# Mutational analysis of a nanobody against a HicB family antitoxin

The target was a type II toxin-antitoxin system HicB family antitoxin from Thermoactinomycetaceae.

Target sequence: MMKNHYVYPVVFEQAKNNVSFYFPDFPGFVGTHETVAKGISAARDLLEEAILQYEAASKPLPSPSDPKSIKLYDPTDRIVFIDVWMPPDEKNNNE

Starting nanobody, numbered sequentially: QVQLVESGGGLVQPGGSLRLSCVASGFTSSRDMFNWFRQAPGKEREFVAGVGAITGNPYYADSVKGRFTVSRDDAKNTVYLQMNSLKPEDTGVYYCKRRILRSRETLWGQGTQVTVSS

Here is the predicted structure of the unmutated complex.
């Protein structure tokens, strides 16, 4: 069954002058931004890229990690759930 | 309007190399994702390689990993596919595909023929 809506956890790490994030389920999908708001926007774009990458390669997406199983190393770290909508291609977009 | 034009295809012997280019005309952005696909006669179009719009990370089909290299030059609005150690099963029409993040628009080029034959 093809899904149109995807939700994945993202770990945000607060630093003195910025915020960083990573996806437990998508190694290498990371970012560092001036504010949480910019970080959330960037994370959504990166999640869309990750989903499109897996779909192009016909690879199954990883299951979203259970937040209870995500190890946090600093008490100020936060888990944020990020979602994207991926409508079917046939609606689409040929010009 | 935006168009994709592939070039660099041709006839090559097994073990040879080719470099494909996909030039995007018109306005593009750093949020454009580009993928290479190929299609042999009588078969479905299959994914070959792509490069992340934001990450810049290359990713490949298992059948070409280690032999093909994808890259992009945003200053020239061009995506490249370097194909080494070519095999007869690499024969087909190679297409460039662009997807625009957020808008979900998809655009295909017209293709360039690659033939690997003795």
């Amino acid at each position: 069954m093809m899904k149109n809506h995807y939700v994945y956890p993202v770990v945000f790490e607060q630093a003195k002058n910025n915020v960083s994030f990573y996806f437990p389920d998508f190694p290498g999908f990371v970012g560092t931004h001036e504010t949480v708001a910019k970080g959330i926007s960037a994370a959504r774009d990166l999640l869309e890229e990750a989903i499109l990458q897996y779909e192009a390669a016909s690879k199954p997406l990883p299951s979203p990690s259970d937040p209870k199983s995500i190890k946090l190393y600093d008490p100020t770290d936060r888990i944020v759930f990020i979602d994207v909508w991926m409508p079917p291609d046939e609606k689409n977009n040929n010009e | 309007q935006v168009q994709l034009v592939e070039s660099g295809g041709g006839l090559v012997q097994p073990g040879g190399s080719l470099r494909l280019s996909c030039v995007a005309s018109g306005f593009t952005s750093s949020r454009d994702m580009f993928n290479w696909f190929r299609q042999a006669p009588g078969k479905e179009r299959e994914f070959v390689a792509g490069v992340g719009a934001i990450t810049g990370n290359p990713y490949y089909a298992d059948s070409v990993k280690g032999r093909f290299t994808v890259s992009r030059d945003d200053a020239k609005n061009t995506v490249y596919l370097q194909m080494n150690s070519l095999k007869p099963e690499d024969t087909g029409v190679y297409y460039c595909k662009r997807r625009i993040l957020r808008s979900r628009e998809t655009l295909w080029g017209q293709g360039t023929q690659v033939t690997v034959s003795s």

All structures and outcomes below were computed, and none was confirmed by experiment.

1. Leu101Tyr+Ser103Asp altered CDR3 of the starting nanobody, the first parent. Leu101 lay against target Glu48, and Ser103 had no stable contact. The model estimated that the pair diminished binding. The mutant could not be placed reliably, but an added carboxylate may have been unwelcome near the target's acidic helix.

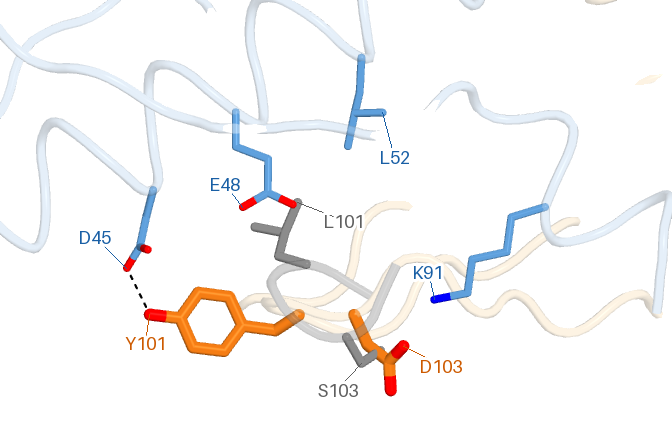
Leu101Tyr+Ser103Asp near target Asp45, Glu48 and Leu52, with old side chains gray, new ones orange and target residues blue. Each close-up shows one of several predicted models, with close polar atoms joined by dashes; the text goes by what most predictions agree on, which may be fewer bonds.

2. Met33His+Ile54Val+Ser103Tyr+Thr106Tyr spanned all three CDRs. Met33 touched target Glu49 and Leu52, while Ile54 rested on target Asp45 and Leu46 and hydrogen-bonded through its backbone to Glu49. Ser103 was free, and Thr106 grazed target Asn93. Predicted binding was weaker. No dependable pose emerged, so poorer nonpolar packing at 33 and 54 was only one possible cause.

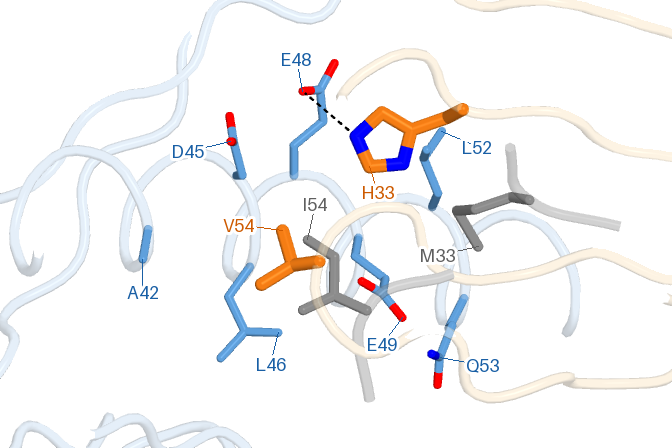
Ile54Val and Met33His near target Asp45, Leu46, Glu49 and Leu52.

3. Gly52Asp+Thr55Glu+Arg104Asn+Thr106Glu changed CDR2 and CDR3. Gly52 skimmed target Glu49, and Thr55 contacted target Phe29 and bonded to Glu49 through both backbone and side chain. Arg104 lay along target Met86 and Pro87, with Thr106 near target Asn93. The mutant was predicted to perform far worse than the parent. Its pose was uncertain, but adding three acids and removing an arginine probably caused repulsion from the acidic site.

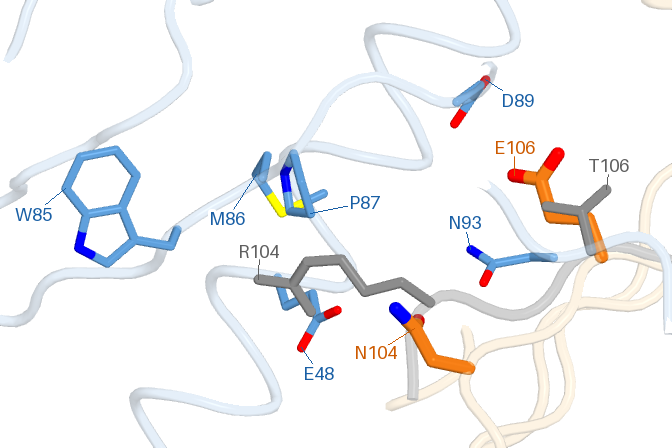
Arg104Asn and Thr106Glu overlaid on the parent's pose, near target Met86, Pro87, Asp89 and Asn93.

4. Thr55Gly+Asn57Lys+Arg102Glu+Arg104Val replaced Thr55 and Arg104 again, along with Asn57, which brushed target Gly28. Arg102 formed a salt bridge with target Asp45 and a backbone hydrogen bond to target Glu48. Predicted affinity sank far below the parent's, and no trustworthy pose was found. Charge reversal facing Asp45 was a plausible cause, as was loss of the Thr55 hydroxyl.

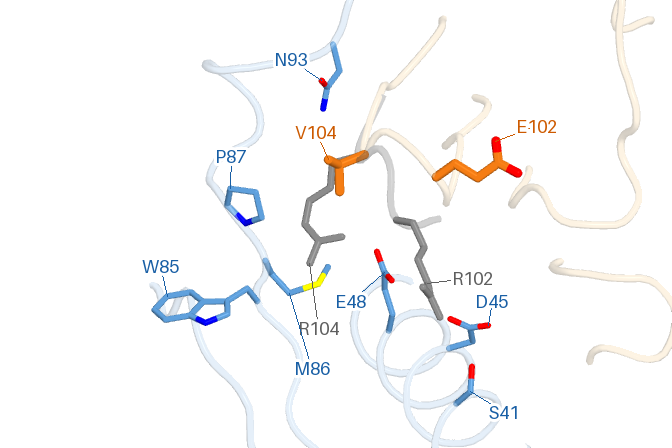
Arg104Val and Arg102Glu overlaid on the parent's pose, near target Asp45, Glu48 and Met86.

5. Thr55Ile+Tyr59His was confined to CDR2, where Thr55 bonded to target Glu49 and Tyr59 leaned on target Gln53. Modelled binding dropped, leaving the placement unresolved. Isoleucine lacks threonine's hydroxyl and histidine offers a smaller ring than tyrosine, so either could have contributed.

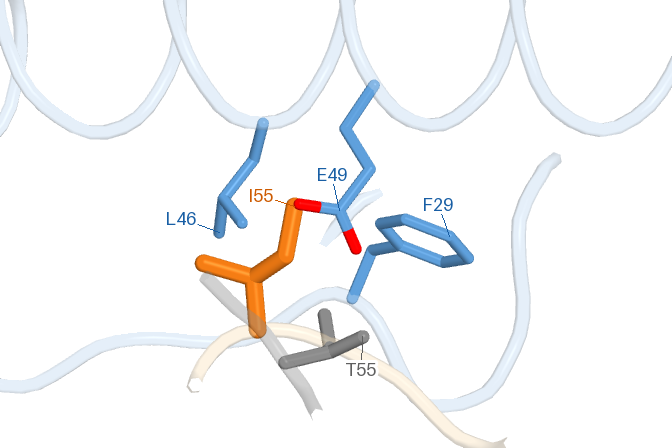
Thr55Ile overlaid on the parent's pose, near target Phe29, Leu46 and Glu49.

6. Asp32Ser+Thr106Ile changed two peripheral residues: Asp32 in CDR1 had no lasting contact, and Thr106 only grazed target Asn93. The model estimated that the pair boosted binding, and this mutant became the parent. Ser32 remained free, whereas Ile106 settled against target Asp89. Binder Arg102 gained a hydrogen bond to target Ser41, and the binder's Trp108 backbone gained one to target Asn94. Both the added packing and the removal of a negative charge may have helped.

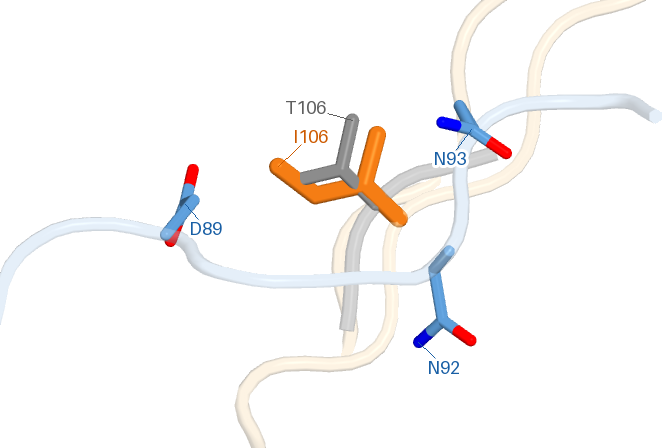
Thr106Ile near target Asp89, Asn92 and Asn93.

7. Met33Val+Ile100Arg replaced a methionine that now touched target Glu49, Leu52 and Gln53, and a CDR3 isoleucine with no regular partner. Predicted binding was about the same, and the parent was kept. Val33 made only faint contact with target Glu49 and Leu52, as did Arg100 with target Glu48. Either the long methionine was dispensable or the added positive charge offset its loss.

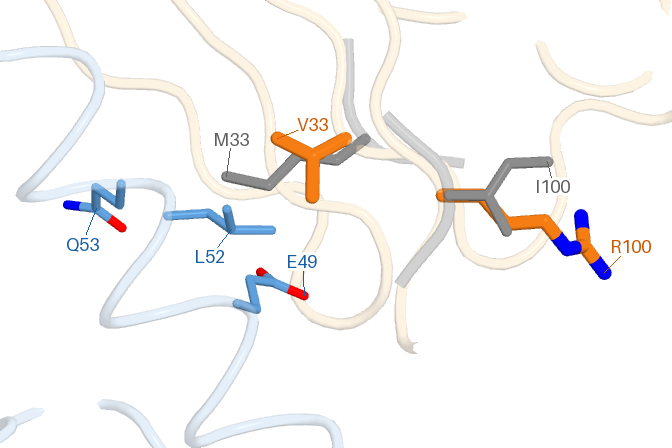
Met33Val+Ile100Arg near target Glu49, Leu52 and Gln53.

8. Ala53Gly+Tyr59Trp+Ile106Val+Leu107Tyr altered CDR2 and the end of CDR3. The Ala53 backbone bonded to target Glu49, Tyr59 and Ile106 met target Gln53 and Asp89 respectively, and Leu107 brushed target Asn94. The mutant was predicted to perform on par with the parent and was not retained. Gly53 kept the backbone bond, and Trp59 covered target Phe29, Gln53 and Tyr54. Val106 formed backbone hydrogen bonds with target Asn93, and Tyr107 lay against target Asn93 and Asn94. These gains may have been cancelled by lost packing of binder Met33 against target Glu49 and binder Thr55 against target Phe29.

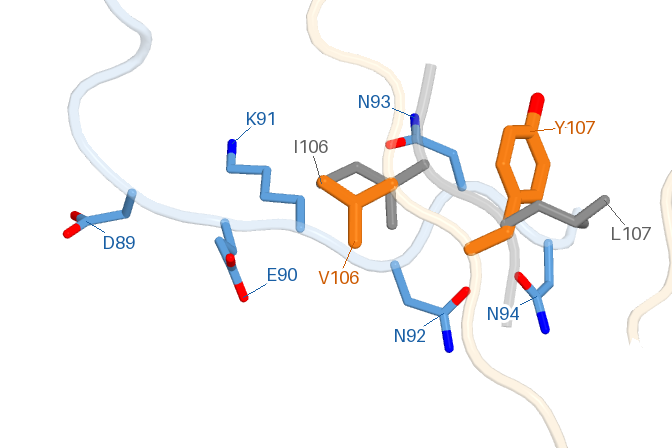
Ile106Val and Leu107Tyr near target Asp89, Asn93 and Asn94.

9. Met33Val+Phe34Met+Arg99Val+Ile100Arg combined the mutations of mutant 7 with two others. Phe34 had no stable target contact, whereas Arg99 touched target Leu52 and formed a salt bridge with target Asp89. Predicted affinity rose above the parent's, and all four mutations were carried forward. Val33 fitted against target Glu49 and Leu52, Val99 also met Leu52, and Met34 and Arg100 stayed free. The salt bridge and the binder's Trp108 backbone bond were lost. Since mutant 7 was neutral, the gain probably required Phe34Met, Arg99Val or both. Valine may have suited the nonpolar Leu52, with Arg100 preserving the loop's charge.

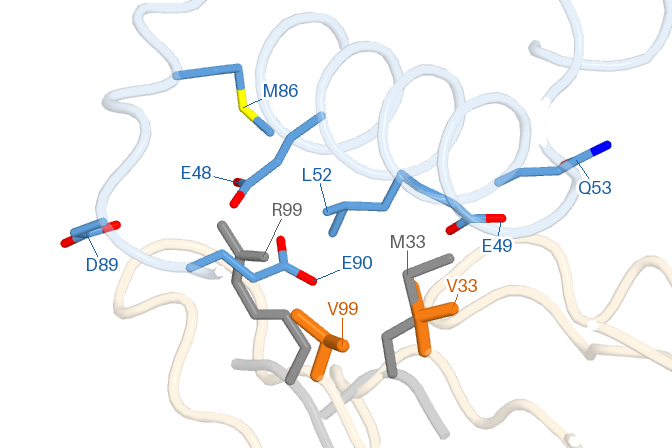
Met33Val and Arg99Val near target Glu49, Leu52 and Asp89.

10. Ile54Thr+Arg102Asn changed two residues flanking target Asp45: Ile54, which also covered target Leu46, and the salt-bridging Arg102. Modelled binding dropped sharply. Thr54 hydrogen-bonded to target Glu49 but gave up the packing, and Asn102 kept only the backbone bond to target Glu48. Binder Thr55 also lost several contacts with target Phe29 and Glu49. An extra hydrogen bond apparently could not replace nonpolar contact and a charge pair.

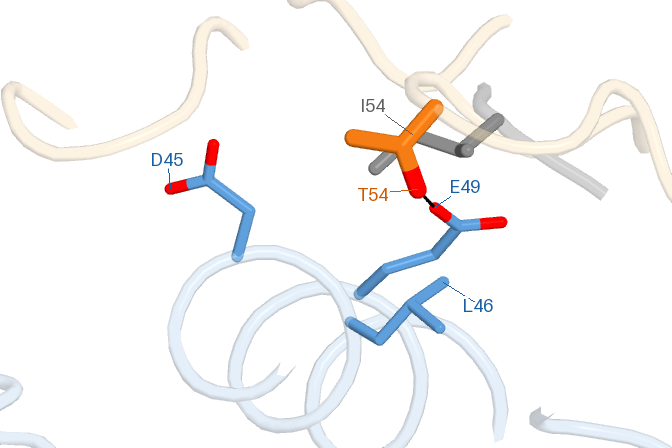
Ile54Thr near target Asp45, Leu46 and Glu49.

11. Lys97Tyr+Leu101Phe introduced two aromatic rings into CDR3. Lys97 formed a salt bridge with target Glu90, and Leu101 lay across target Glu48 and Glu49. The model estimated that the pair greatly diminished binding. Tyr97 met target Ala56 and Phe101 additionally reached target Leu52, but the pose shifted. Binder Arg104 gained a hydrogen bond to target Tyr6, while binder Thr55 lost its packing against target Glu49. The lost charge or the added bulk may have unsettled the fit.

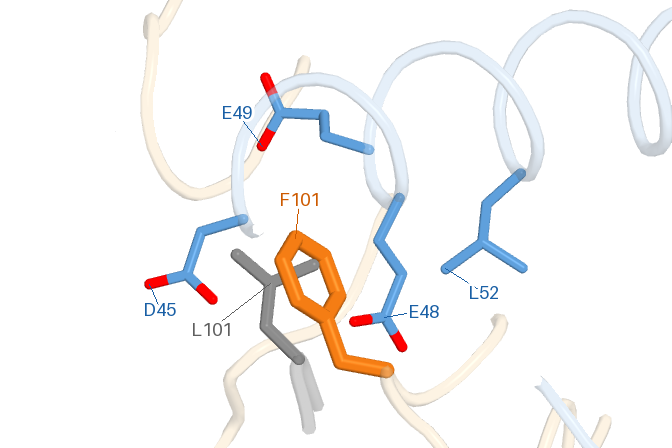
Leu101Phe near target Glu48, Glu49 and Leu52.

12. Arg31Ser+Gly52Asp+Ile54Glu+Tyr59His changed CDR1 and CDR2. Arg31 formed a salt bridge with target Asp45, Gly52 sat near target Glu49, Ile54 covered target Asp45 and Leu46, and Tyr59 touched target Gln53. Predicted binding was much weaker, with no reliable placement. As in mutant 3, acids introduced beside the target's carboxylates were a likely liability.

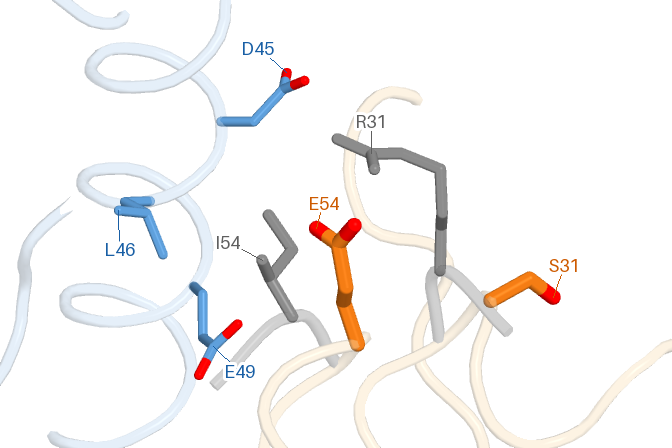
Ile54Glu and Arg31Ser overlaid on the parent's pose, near target Asp45, Leu46 and Glu49.

13. Arg31Ser+Asn35Leu replaced the same salt-bridging arginine, together with a CDR1 asparagine that skimmed target Ala56. The mutant was predicted to perform far worse than the parent. Ser31 made no stable contact, and Leu35 still only skimmed Ala56. The binder's Trp108 backbone bond returned, but binder Thr55 lost its packing against target Glu49. The missing salt bridge was the simplest explanation, although an effect of Leu35 could not be excluded.

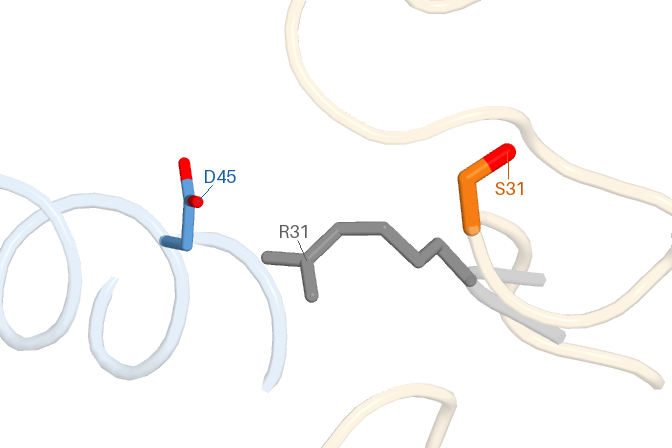
Arg31Ser beside target Asp45.

14. Asn57Ile+Pro58Thr changed adjacent CDR2 residues. Asn57 brushed target Gly28, and Pro58 had no regular partner. Predicted affinity rose, and the mutant became the parent. Ile57 rested against target Phe29, while Thr58 stayed free. The pose shifted, bringing binder Val33 against target Gln53 and binder Tyr59 against target Tyr54, and letting binder Asn35 hydrogen-bond to Gln53. Isoleucine probably suited the aromatic ring, and removing proline may have let the loop adjust.

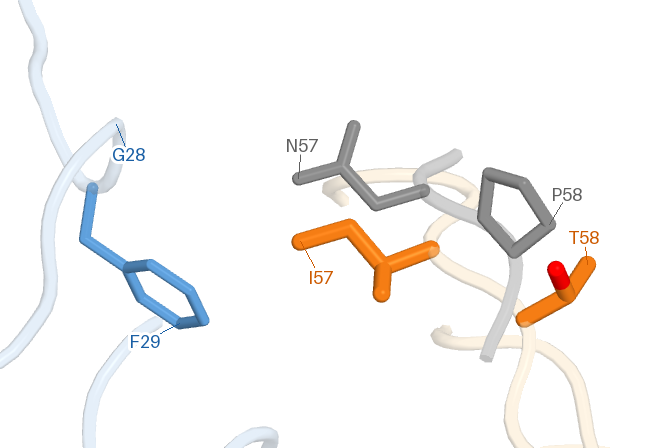
Asn57Ile+Pro58Thr near target Gly28 and Phe29.

15. Ile54Gln+Arg102Tyr again replaced Ile54, over target Asp45 and Leu46, and Arg102, which bonded to target Ser41, Asp45 and Glu48. Modelled binding dropped steeply. Gln54 merely grazed Asp45. Tyr102 touched and hydrogen-bonded to Asp45 and kept the backbone bond to Glu48, but lost the salt bridge and the Ser41 bond. Binder Thr55 lost its hold on target Glu49. As in mutant 10, neutral polar residues seemed poor substitutes, though the two positions were not separated.

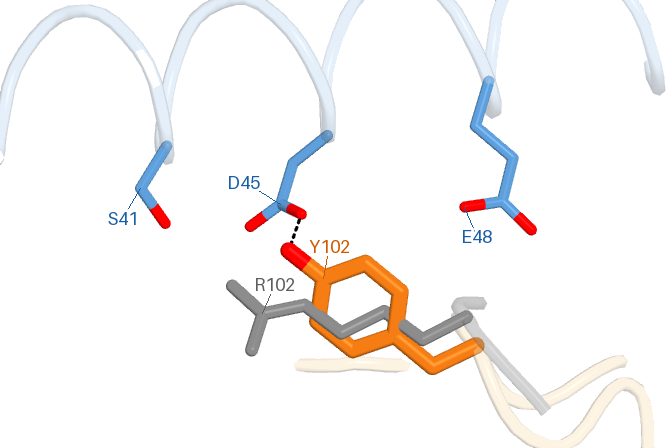
Arg102Tyr near target Ser41, Asp45 and Glu48.

16. Ser29Phe+Arg31Asp+Arg104Gly+Glu105Ala altered CDR1 and CDR3. Ser29 and Glu105 had no lasting contacts, and Arg31 paired with target Asp45. Arg104 now formed a salt bridge with target Glu48, touched target Met86 and bonded to the target's Trp85 backbone. The model estimated that these mutations diminished binding. The new Phe29 and Asp31 found no partners, while Gly104 and Ala105 only brushed target Pro87 and Asn93, respectively. Binder Thr55 again lost packing against target Glu49. Removal of both salt bridges probably contributed.

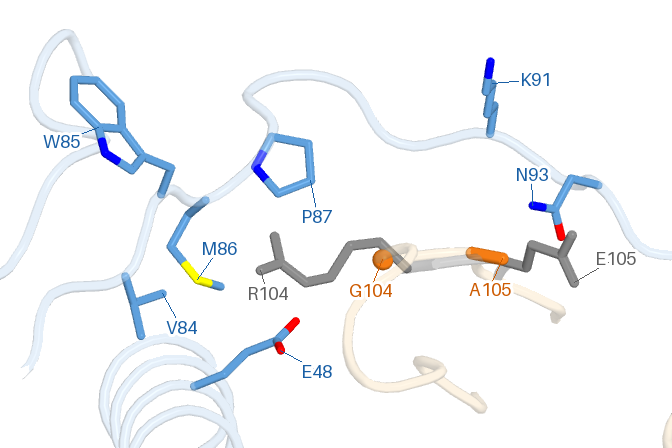
Arg104Gly and Glu105Ala near target Glu48, Trp85, Met86, Pro87 and Asn93.

17. Val33Thr+Val99Tyr+Arg102Leu+Arg104Val replaced Val33, against target Glu49 and Gln53, and Val99, against target Leu52. It also replaced the two CDR3 arginines paired with target Asp45 and Glu48. Predicted binding was much weaker, and the pose could not be established. Nonpolar side chains at 102 and 104 presumably left those acids short of partners, and Tyr99 may have crowded Leu52.

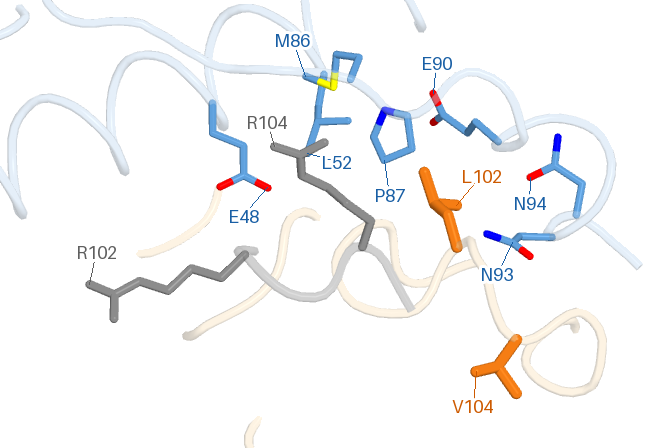
Arg102Leu and Arg104Val overlaid on the parent's pose, near target Glu48, Met86 and Pro87.

The best design was mutant 14, carrying Asp32Ser+Met33Val+Phe34Met+Asn57Ile+Pro58Thr+Arg99Val+Ile100Arg+Thr106Ile. It was predicted to bind far better than the starting nanobody, and its interface was modelled with moderate confidence.

Final sequence: QVQLVESGGGLVQPGGSLRLSCVASGFTSSRSVMNWFRQAPGKEREFVAGVGAITGITYYADSVKGRFTVSRDDAKNTVYLQMNSLKPEDTGVYYCKRVRLRSREILWGQGTQVTVSS

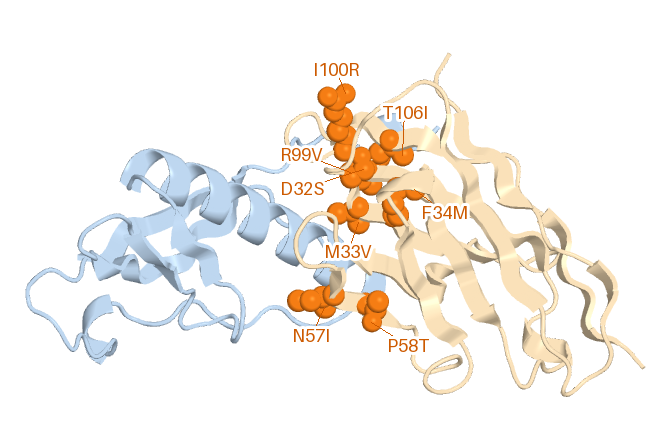
The final complex, with the target pale blue, the binder pale orange and side chains that differ from the start as orange spheres.

Because mutations were always combined, preferences at single positions remained inferences. The predictions favored positive charge facing the target's acidic helix, with binder Arg31 and Arg102 at target Asp45 and binder Arg104 at target Glu48. Target Glu49 was held by the binder's backbone at positions 53 to 55 and by the hydroxyl of Thr55.

Around this polar core, the predictions favored aliphatic binder residues: Ile54 at target Leu46, Ile57 at target Phe29, Val99 at target Leu52 and Leu101 across target Glu48 and Glu49. Binder Val33, Asn35 and Tyr59 surrounded target Gln53, and framework Phe47 covered target Ala56 and Ala57. Binder position 106, near the target's C-terminal end, accepted isoleucine or valine.

The predictions disfavored mutants that added acids near the helix, replaced Arg31, Arg102, Arg104 or Thr55, made position 54 polar, or put an aromatic ring at 101. The favored binder kept its charge pairs and CDR2 hydrogen bonds and added modest nonpolar contact around them.